# A Nanobody Against a Mucilaginibacter HPt Domain Protein

The target was a histidine-containing phosphotransfer (HPt) domain-containing protein from an unclassified Mucilaginibacter.

Target sequence: MNANKPYDLTTIYAISDNNPEFLEKLLLVFTDAVSADIISLKAAANDNNWPEVGQLAHKIKPSLSHFGITSLTDVIRGLEHNSGTDSAYLKAMVNQLDNVMGNVLMGLKEEFPAVFK

Starting nanobody, numbered sequentially along the chain: QVQLVESGGGLVQAGGSLRLSCAASGFTDDTLFLAWYRQAPGKEREWVAAIILANNRPRYADSVKGRFTISRDNAKNTVYLQMNSLKPEDTAVYYCNVMYSSFRVSEFDYWGQGTQVTVSA

Here is the predicted structure of the unmutated complex.
Amino acid sequence: MNANKPYDLTTIYAISDNNPEFLEKLLLVFTDAVSADIISLKAAANDNNWPEVGQLAHKIKPSLSHFGITSLTDVIRGLEHNSGTDSAYLKAMVNQLDNVMGNVLMGLKEEFPAVFK
Amino acid sequence: QVQLVESGGGLVQAGGSLRLSCAASGFTDDTLFLAWYRQAPGKEREWVAAIILANNRPRYADSVKGRFTISRDNAKNTVYLQMNSLKPEDTAVYYCNVMYSSFRVSEFDYWGQGTQVTVSA
Repeated sequence: MNANKPYDLTTIYAISDNNPEFLEKLLLVFTDAVSADIISLKAAANDNNWPEVGQLAHKIKPSLSHFGITSLTDVIRGLEHNSGTDSAYLKAMVNQLDNVMGNVLMGLKEEFPAVFK
Repeated sequence: QVQLVESGGGLVQAGGSLRLSCAASGFTDDTLFLAWYRQAPGKEREWVAAIILANNRPRYADSVKGRFTISRDNAKNTVYLQMNSLKPEDTAVYYCNVMYSSFRVSEFDYWGQGTQVTVSA
């Protein structure tokens, strides 16, 4: 993993098997899905709807593995299994998720400008 | 709500074989791939194998090439991981996961509970 990148695409490259159209599809689906899920997760957190935050964290978690976003492993697990955790702490974890994913999306756009125009 | 259920794990001696199953309550035409990951205690989850559902093309991590085979049962919503020539370093909880082109909330469960594989020396 590149020390300056918030993601590691080794798995995605292996799965795409040198097929540039499939790689583009995986990148676009990931970024579209994660952006939508982050928006919903933040809205649920603002409403203190922690069961919904947990469901969205559960949904996002596999994509973090596929795209090698290992800095969020503990954050996403904590948001998924949030019963009994202080709400101010959970909202801080949501902010961390949002910040890291913003960096991921920016990094992908920089690395693949033809995919994201 | 769709769930992924892994099964087929167990205890086996080195050199042995196991077949893991990943059953989903509903794969759809927008399923891009199914992947197997594994996680040993105290280690990060690592990718093992994947099958691209559009053409059933398998992909493998270097550590398992030639020993593991991923396959799909077209009549059922099930993907298999045949694990041969097992080594103690294959000991882990194995998880399956799918990536879909759909991104709607709560439509599908993307991780199962995992199945333990233990390979004794």

All structures and binding effects described here came from computation rather than experiment.

## Round 1

Changing the nanobody's leucine 32 to tyrosine, tyrosine 100 to arginine and phenylalanine 103 to arginine sent computed binding sharply down. Leu32, in CDR1, had rested against the target's Phe22, Lys25, Leu26 and Val29. In CDR3, Tyr100 had grazed target Val29, and Phe103 had covered target Ala33 and Ala36. Arginines may suit these nonpolar surfaces poorly, but the variant could not be placed reliably, so its contacts were unknown.

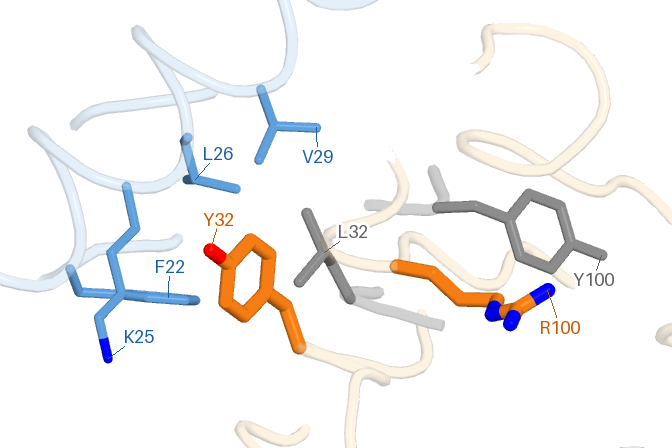
Leucine 32 to tyrosine and tyrosine 100 to arginine, with old side chains gray, new ones orange, and target Phe22, Lys25, Leu26 and Val29 blue. Throughout, dashed lines are the polar contacts of just the one model drawn; some don't hold up in repeat predictions, and the text doesn't count them.

## Round 2

Asparagine 97 to tyrosine, in CDR3, was predicted to destabilize the complex. Asn97 had lain against the target's Pro62 and His66, hydrogen bonding to the histidine. No dependable pose emerged, and the ring was perhaps too large for the space.

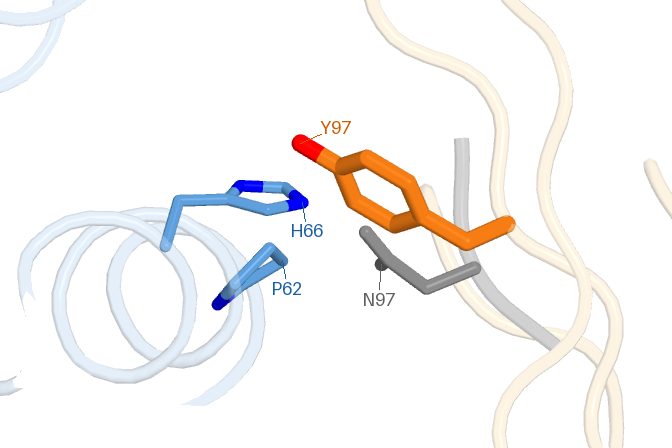
Asparagine 97 to tyrosine, with target Pro62 and His66.

## Round 3

With phenylalanine 33 to tyrosine, alanine 50 to methionine and tyrosine 100 to tryptophan, computed binding fell steeply. Phe33, in CDR1, had contacted the target's Ile15, Leu26 and His66, and Ala50, in CDR2, also touched Ile15. All three replacements added bulk, so crowding was plausible, although the variant's position was uncertain.

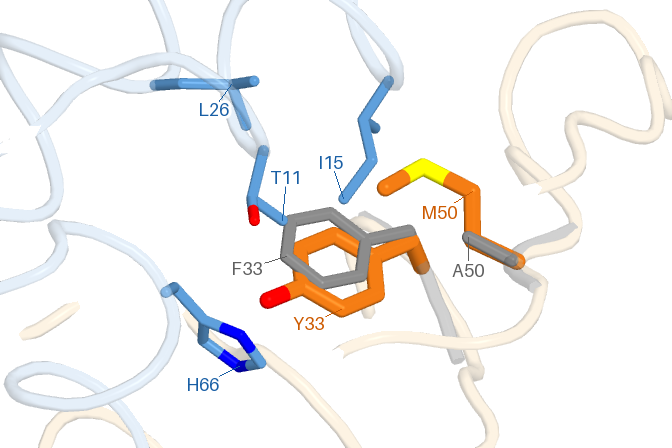
Phenylalanine 33 to tyrosine and alanine 50 to methionine, overlaid on the earlier pose, with target Thr11, Ile15, Leu26 and His66.

## Round 4

Leucine 32 to isoleucine, tyrosine 100 to valine and phenylalanine 103 to leucine were together predicted to destabilize the complex greatly. The replacements were all hydrophobic, yet the model found no convincing arrangement. Shape may have mattered along the target helix carrying Val29, though no single change could be blamed.

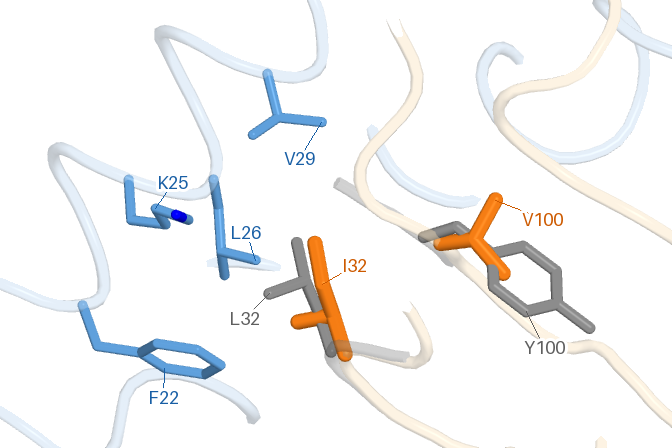
Leucine 32 to isoleucine and tyrosine 100 to valine, overlaid on the earlier pose, with target Phe22, Lys25, Leu26 and Val29.

## Round 5

Computed binding dropped a long way with alanine 35 to tyrosine, in CDR1. Ala35 had only brushed the target's His66, and the variant had no trustworthy pose. With the nanobody's Phe33, Tyr37 and Asn97 already around that histidine, there was probably no room for another ring.

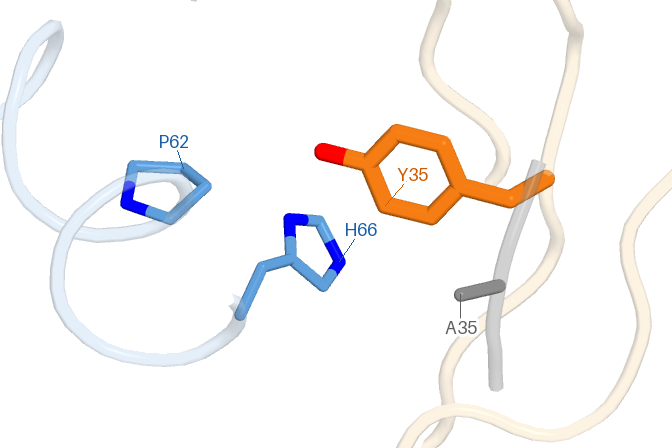
Alanine 35 to tyrosine, with target Pro62 and His66.

## Round 6

Arginine 57 to lysine, tyrosine 100 to histidine and aspartate 109 to glutamate brought a large fall in computed binding. Arg57, in CDR2, had formed a salt bridge with the target's loop residue Asp17, while Asp109, in CDR3, had hydrogen bonded to target His58. Both replacements kept their charge but altered their reach. Without a reliable pose, their effects could not be separated from that of losing Tyr100.

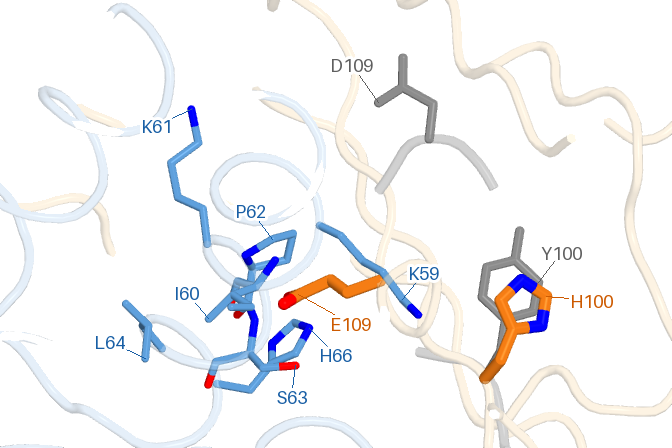
Aspartate 109 to glutamate and tyrosine 100 to histidine, overlaid on the earlier pose, with target Lys59 through Leu64 and His66.

## Round 7

Under phenylalanine 103 to leucine, serine 106 to alanine and aspartate 109 to serine, computed binding went down. Ser106, in CDR3, had scarcely reached the target's Lys59. Reduced cover over target Ala33 and Ala36, or loss of the hydrogen bond to His58, could have contributed, but the new contacts were unresolved.

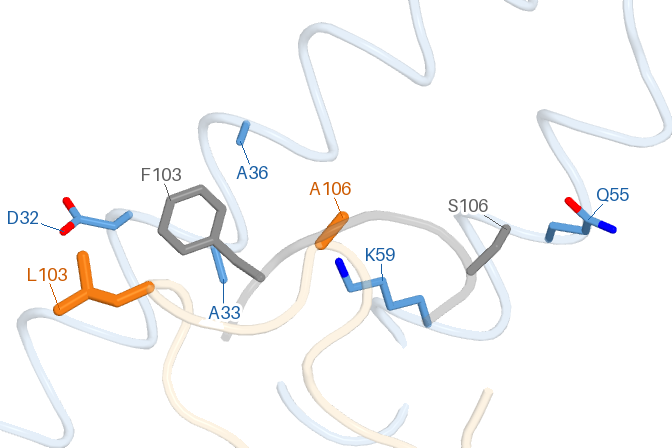
Phenylalanine 103 to leucine and serine 106 to alanine, overlaid on the earlier pose, with target Asp32, Ala33, Ala36, Gln55 and Lys59.

## Round 8

On its own, phenylalanine 33 to tyrosine was predicted to destabilize the complex severely. One added hydroxyl left the model without a credible pose. The space among the target's Ile15, Leu26 and His66 may have been too snug and nonpolar for it. This change alone could have accounted for round 3.

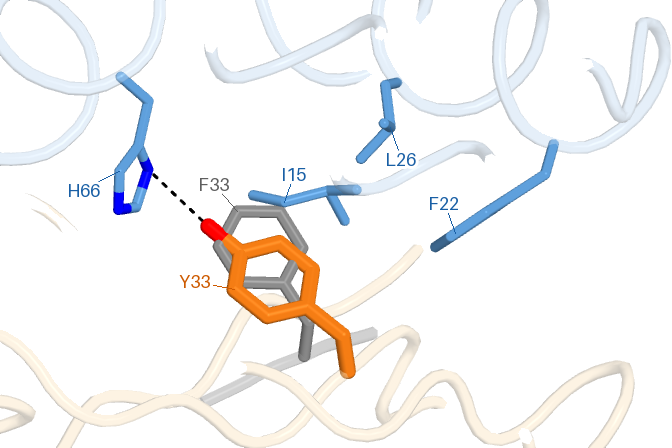
Phenylalanine 33 to tyrosine, with target Ile15, Phe22, Leu26 and His66.

## Round 9

Tyrosine 110 to glutamate, in CDR3, lowered computed binding. Tyr110 had leaned on the target's Lys59 and Pro62. A carboxylate might pair with lysine, but it probably could not replace the ring's broad surface. The variant's placement remained doubtful.

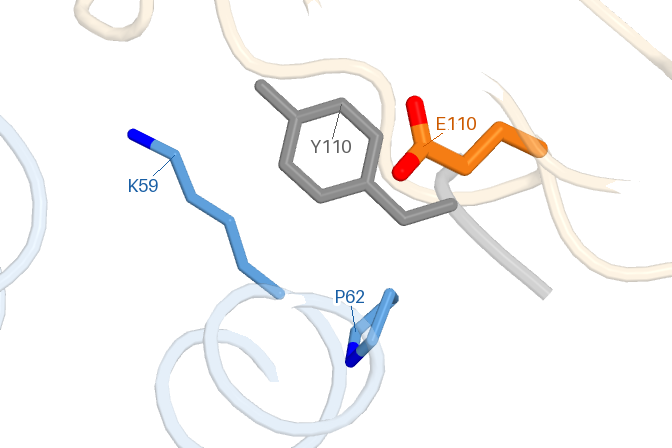
Tyrosine 110 to glutamate, with target Lys59 and Pro62.

## Round 10

Phenylalanine 33 to threonine, isoleucine 52 to asparagine and tyrosine 110 to glutamate took computed binding far down. Ile52, in CDR2, had nestled against the target's Ile15 and Phe22. No firm pose was found, and making both 33 and 52 polar likely left this hydrophobic patch poorly covered, adding to the cost of Glu110.

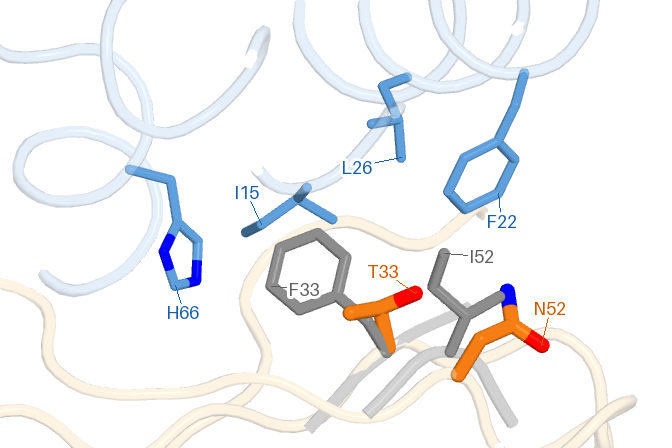
Phenylalanine 33 to threonine and isoleucine 52 to asparagine, overlaid on the earlier pose, with target Ile15, Phe22, Leu26 and His66.

## Round 11

Asparagine 97 to threonine was predicted to stabilize the complex greatly, and this variant replaced the starting design as the current lead. Thr97 only skimmed the target's Pro62 and His66, giving up the asparagine's hydrogen bond. Meanwhile, framework Tyr37 gained a hydrogen bond to the His66 backbone, and Asp109 stopped packing against target His58. A shorter side chain may have let the surfaces settle together better, consistent with tyrosine's poor showing here.

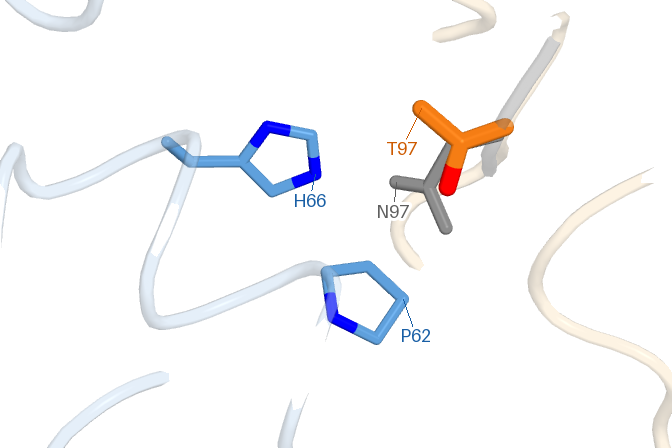
Asparagine 97 to threonine, with target Pro62 and His66.

## Round 12

Computed binding went down when the current lead received serine 101 to threonine, in CDR3. Both side chains made only glancing contact with the target's Lys25 and Val29, so the contacts did not explain the decline.

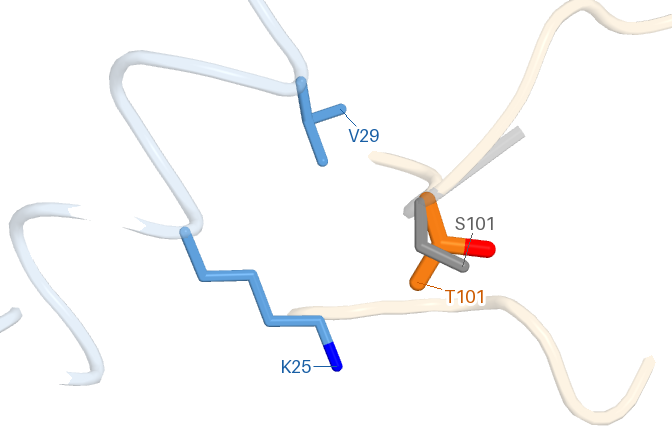
Serine 101 to threonine, with target Lys25 and Val29.

## Round 13

Phenylalanine 103 to glutamate, valine 105 to tyrosine and aspartate 109 to asparagine left computed binding essentially unchanged, and were not kept. Glu103 lay against the target's Asp32 instead of Ala33 and Ala36. Tyr105 made no lasting contact where valine had grazed target Lys59, and Tyr110 also lost its packing there. Asn109 preserved the hydrogen bond to target His58. Neither the ring at 103 nor the charge at 109 seemed essential in this combination.

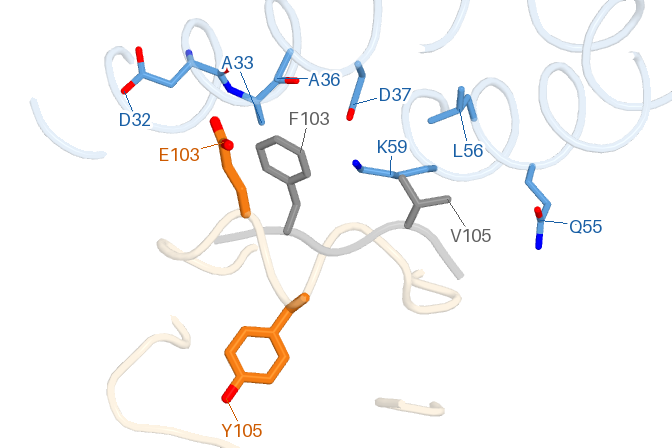
Phenylalanine 103 to glutamate and valine 105 to tyrosine, with target residues including Asp32, Ala33, Ala36 and Lys59.

## Round 14

A major destabilization was predicted for isoleucine 52 to alanine, threonine 97 to aspartate and phenylalanine 103 to methionine. The variant could not be positioned with confidence. Alanine may have left a gap beside the target's Ile15 and Phe22, and aspartate may have buried a charge near Pro62, but neither was tested alone.

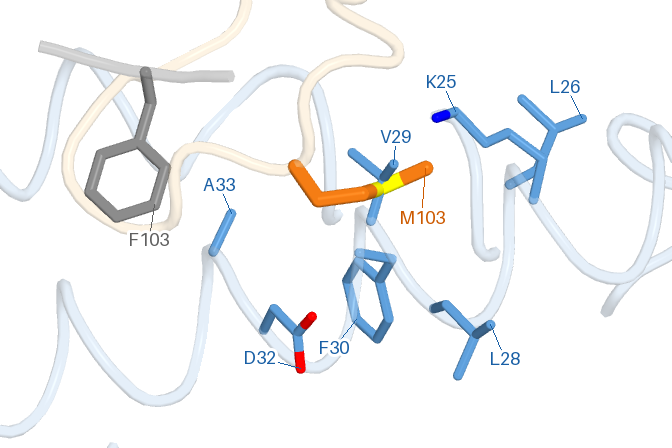
Phenylalanine 103 to methionine, overlaid on the earlier pose, with target residues including Val29, Phe30, Asp32 and Ala33.

## Round 15

After phenylalanine 33 to leucine, isoleucine 52 to valine and serine 101 to asparagine, computed binding plunged. The first two changes shrank side chains that shared the target's Ile15, possibly loosening the fit. With no secure pose, the part played by Asn101 was unclear.

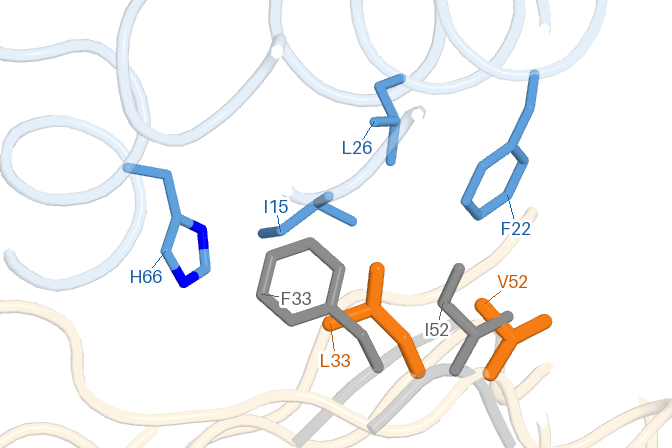
Phenylalanine 33 to leucine and isoleucine 52 to valine, with target Ile15, Phe22, Leu26 and His66.

## Round 16

Computed binding went up with serine 101 to aspartate, valine 105 to proline and phenylalanine 108 to tyrosine, and all three joined Thr97 in the current lead. Asp101 packed against the target's Lys25 and formed a salt bridge that neither serine nor threonine could offer. Pro105, like valine, just reached target Lys59, and neither residue at 108 made steady contact. The backbone of nanobody Arg104 regained a hydrogen bond to Lys59. The salt bridge was an attractive explanation, but proline may also have steadied CDR3, and no change was isolated.

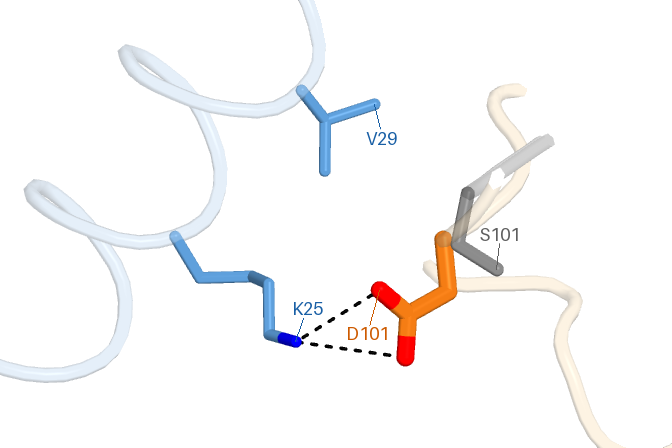
Serine 101 to aspartate, with target Lys25 and Val29.

## What the Target Wants from a Binder

The best design carried Thr97, Asp101, Pro105 and Tyr108. Its computed binding was far above that of the starting nanobody, and its interface was modelled with moderate confidence.

Final sequence: QVQLVESGGGLVQAGGSLRLSCAASGFTDDTLFLAWYRQAPGKEREWVAAIILANNRPRYADSVKGRFTISRDNAKNTVYLQMNSLKPEDTAVYYCTVMYDSFRPSEYDYWGQGTQVTVSA

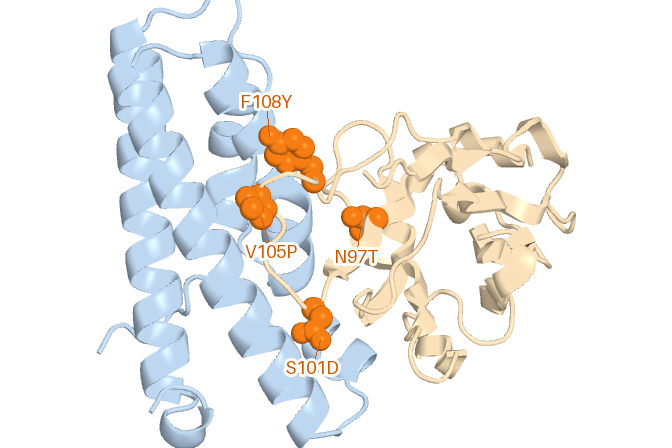
The final complex, with the target pale blue, the nanobody pale orange and the changed side chains as orange spheres.

The predictions favored closely fitted hydrophobic side chains over the target's Ile15, Phe22, Leu26 and Val29, supplied by the nanobody's Leu32, Phe33, Ala50, Ile52 and Met99. Every variant that altered Phe33 or Ile52 fared much worse. Near target Pro62 and His66, they favored small, uncharged residues at 35 and 97, with Tyr37 providing hydrogen bonds. Framework Trp47 and Trp111, never varied, added packing on target Ile15 and Pro62, respectively.

Around this core, the favored design paired opposite charges: Arg57 and Arg59 with target Asp17, and Asp101 with target Lys25. The predictions argued against a hydroxyl on the ring at 33, bulky rings at 35 or 97, and glutamate in place of Tyr110.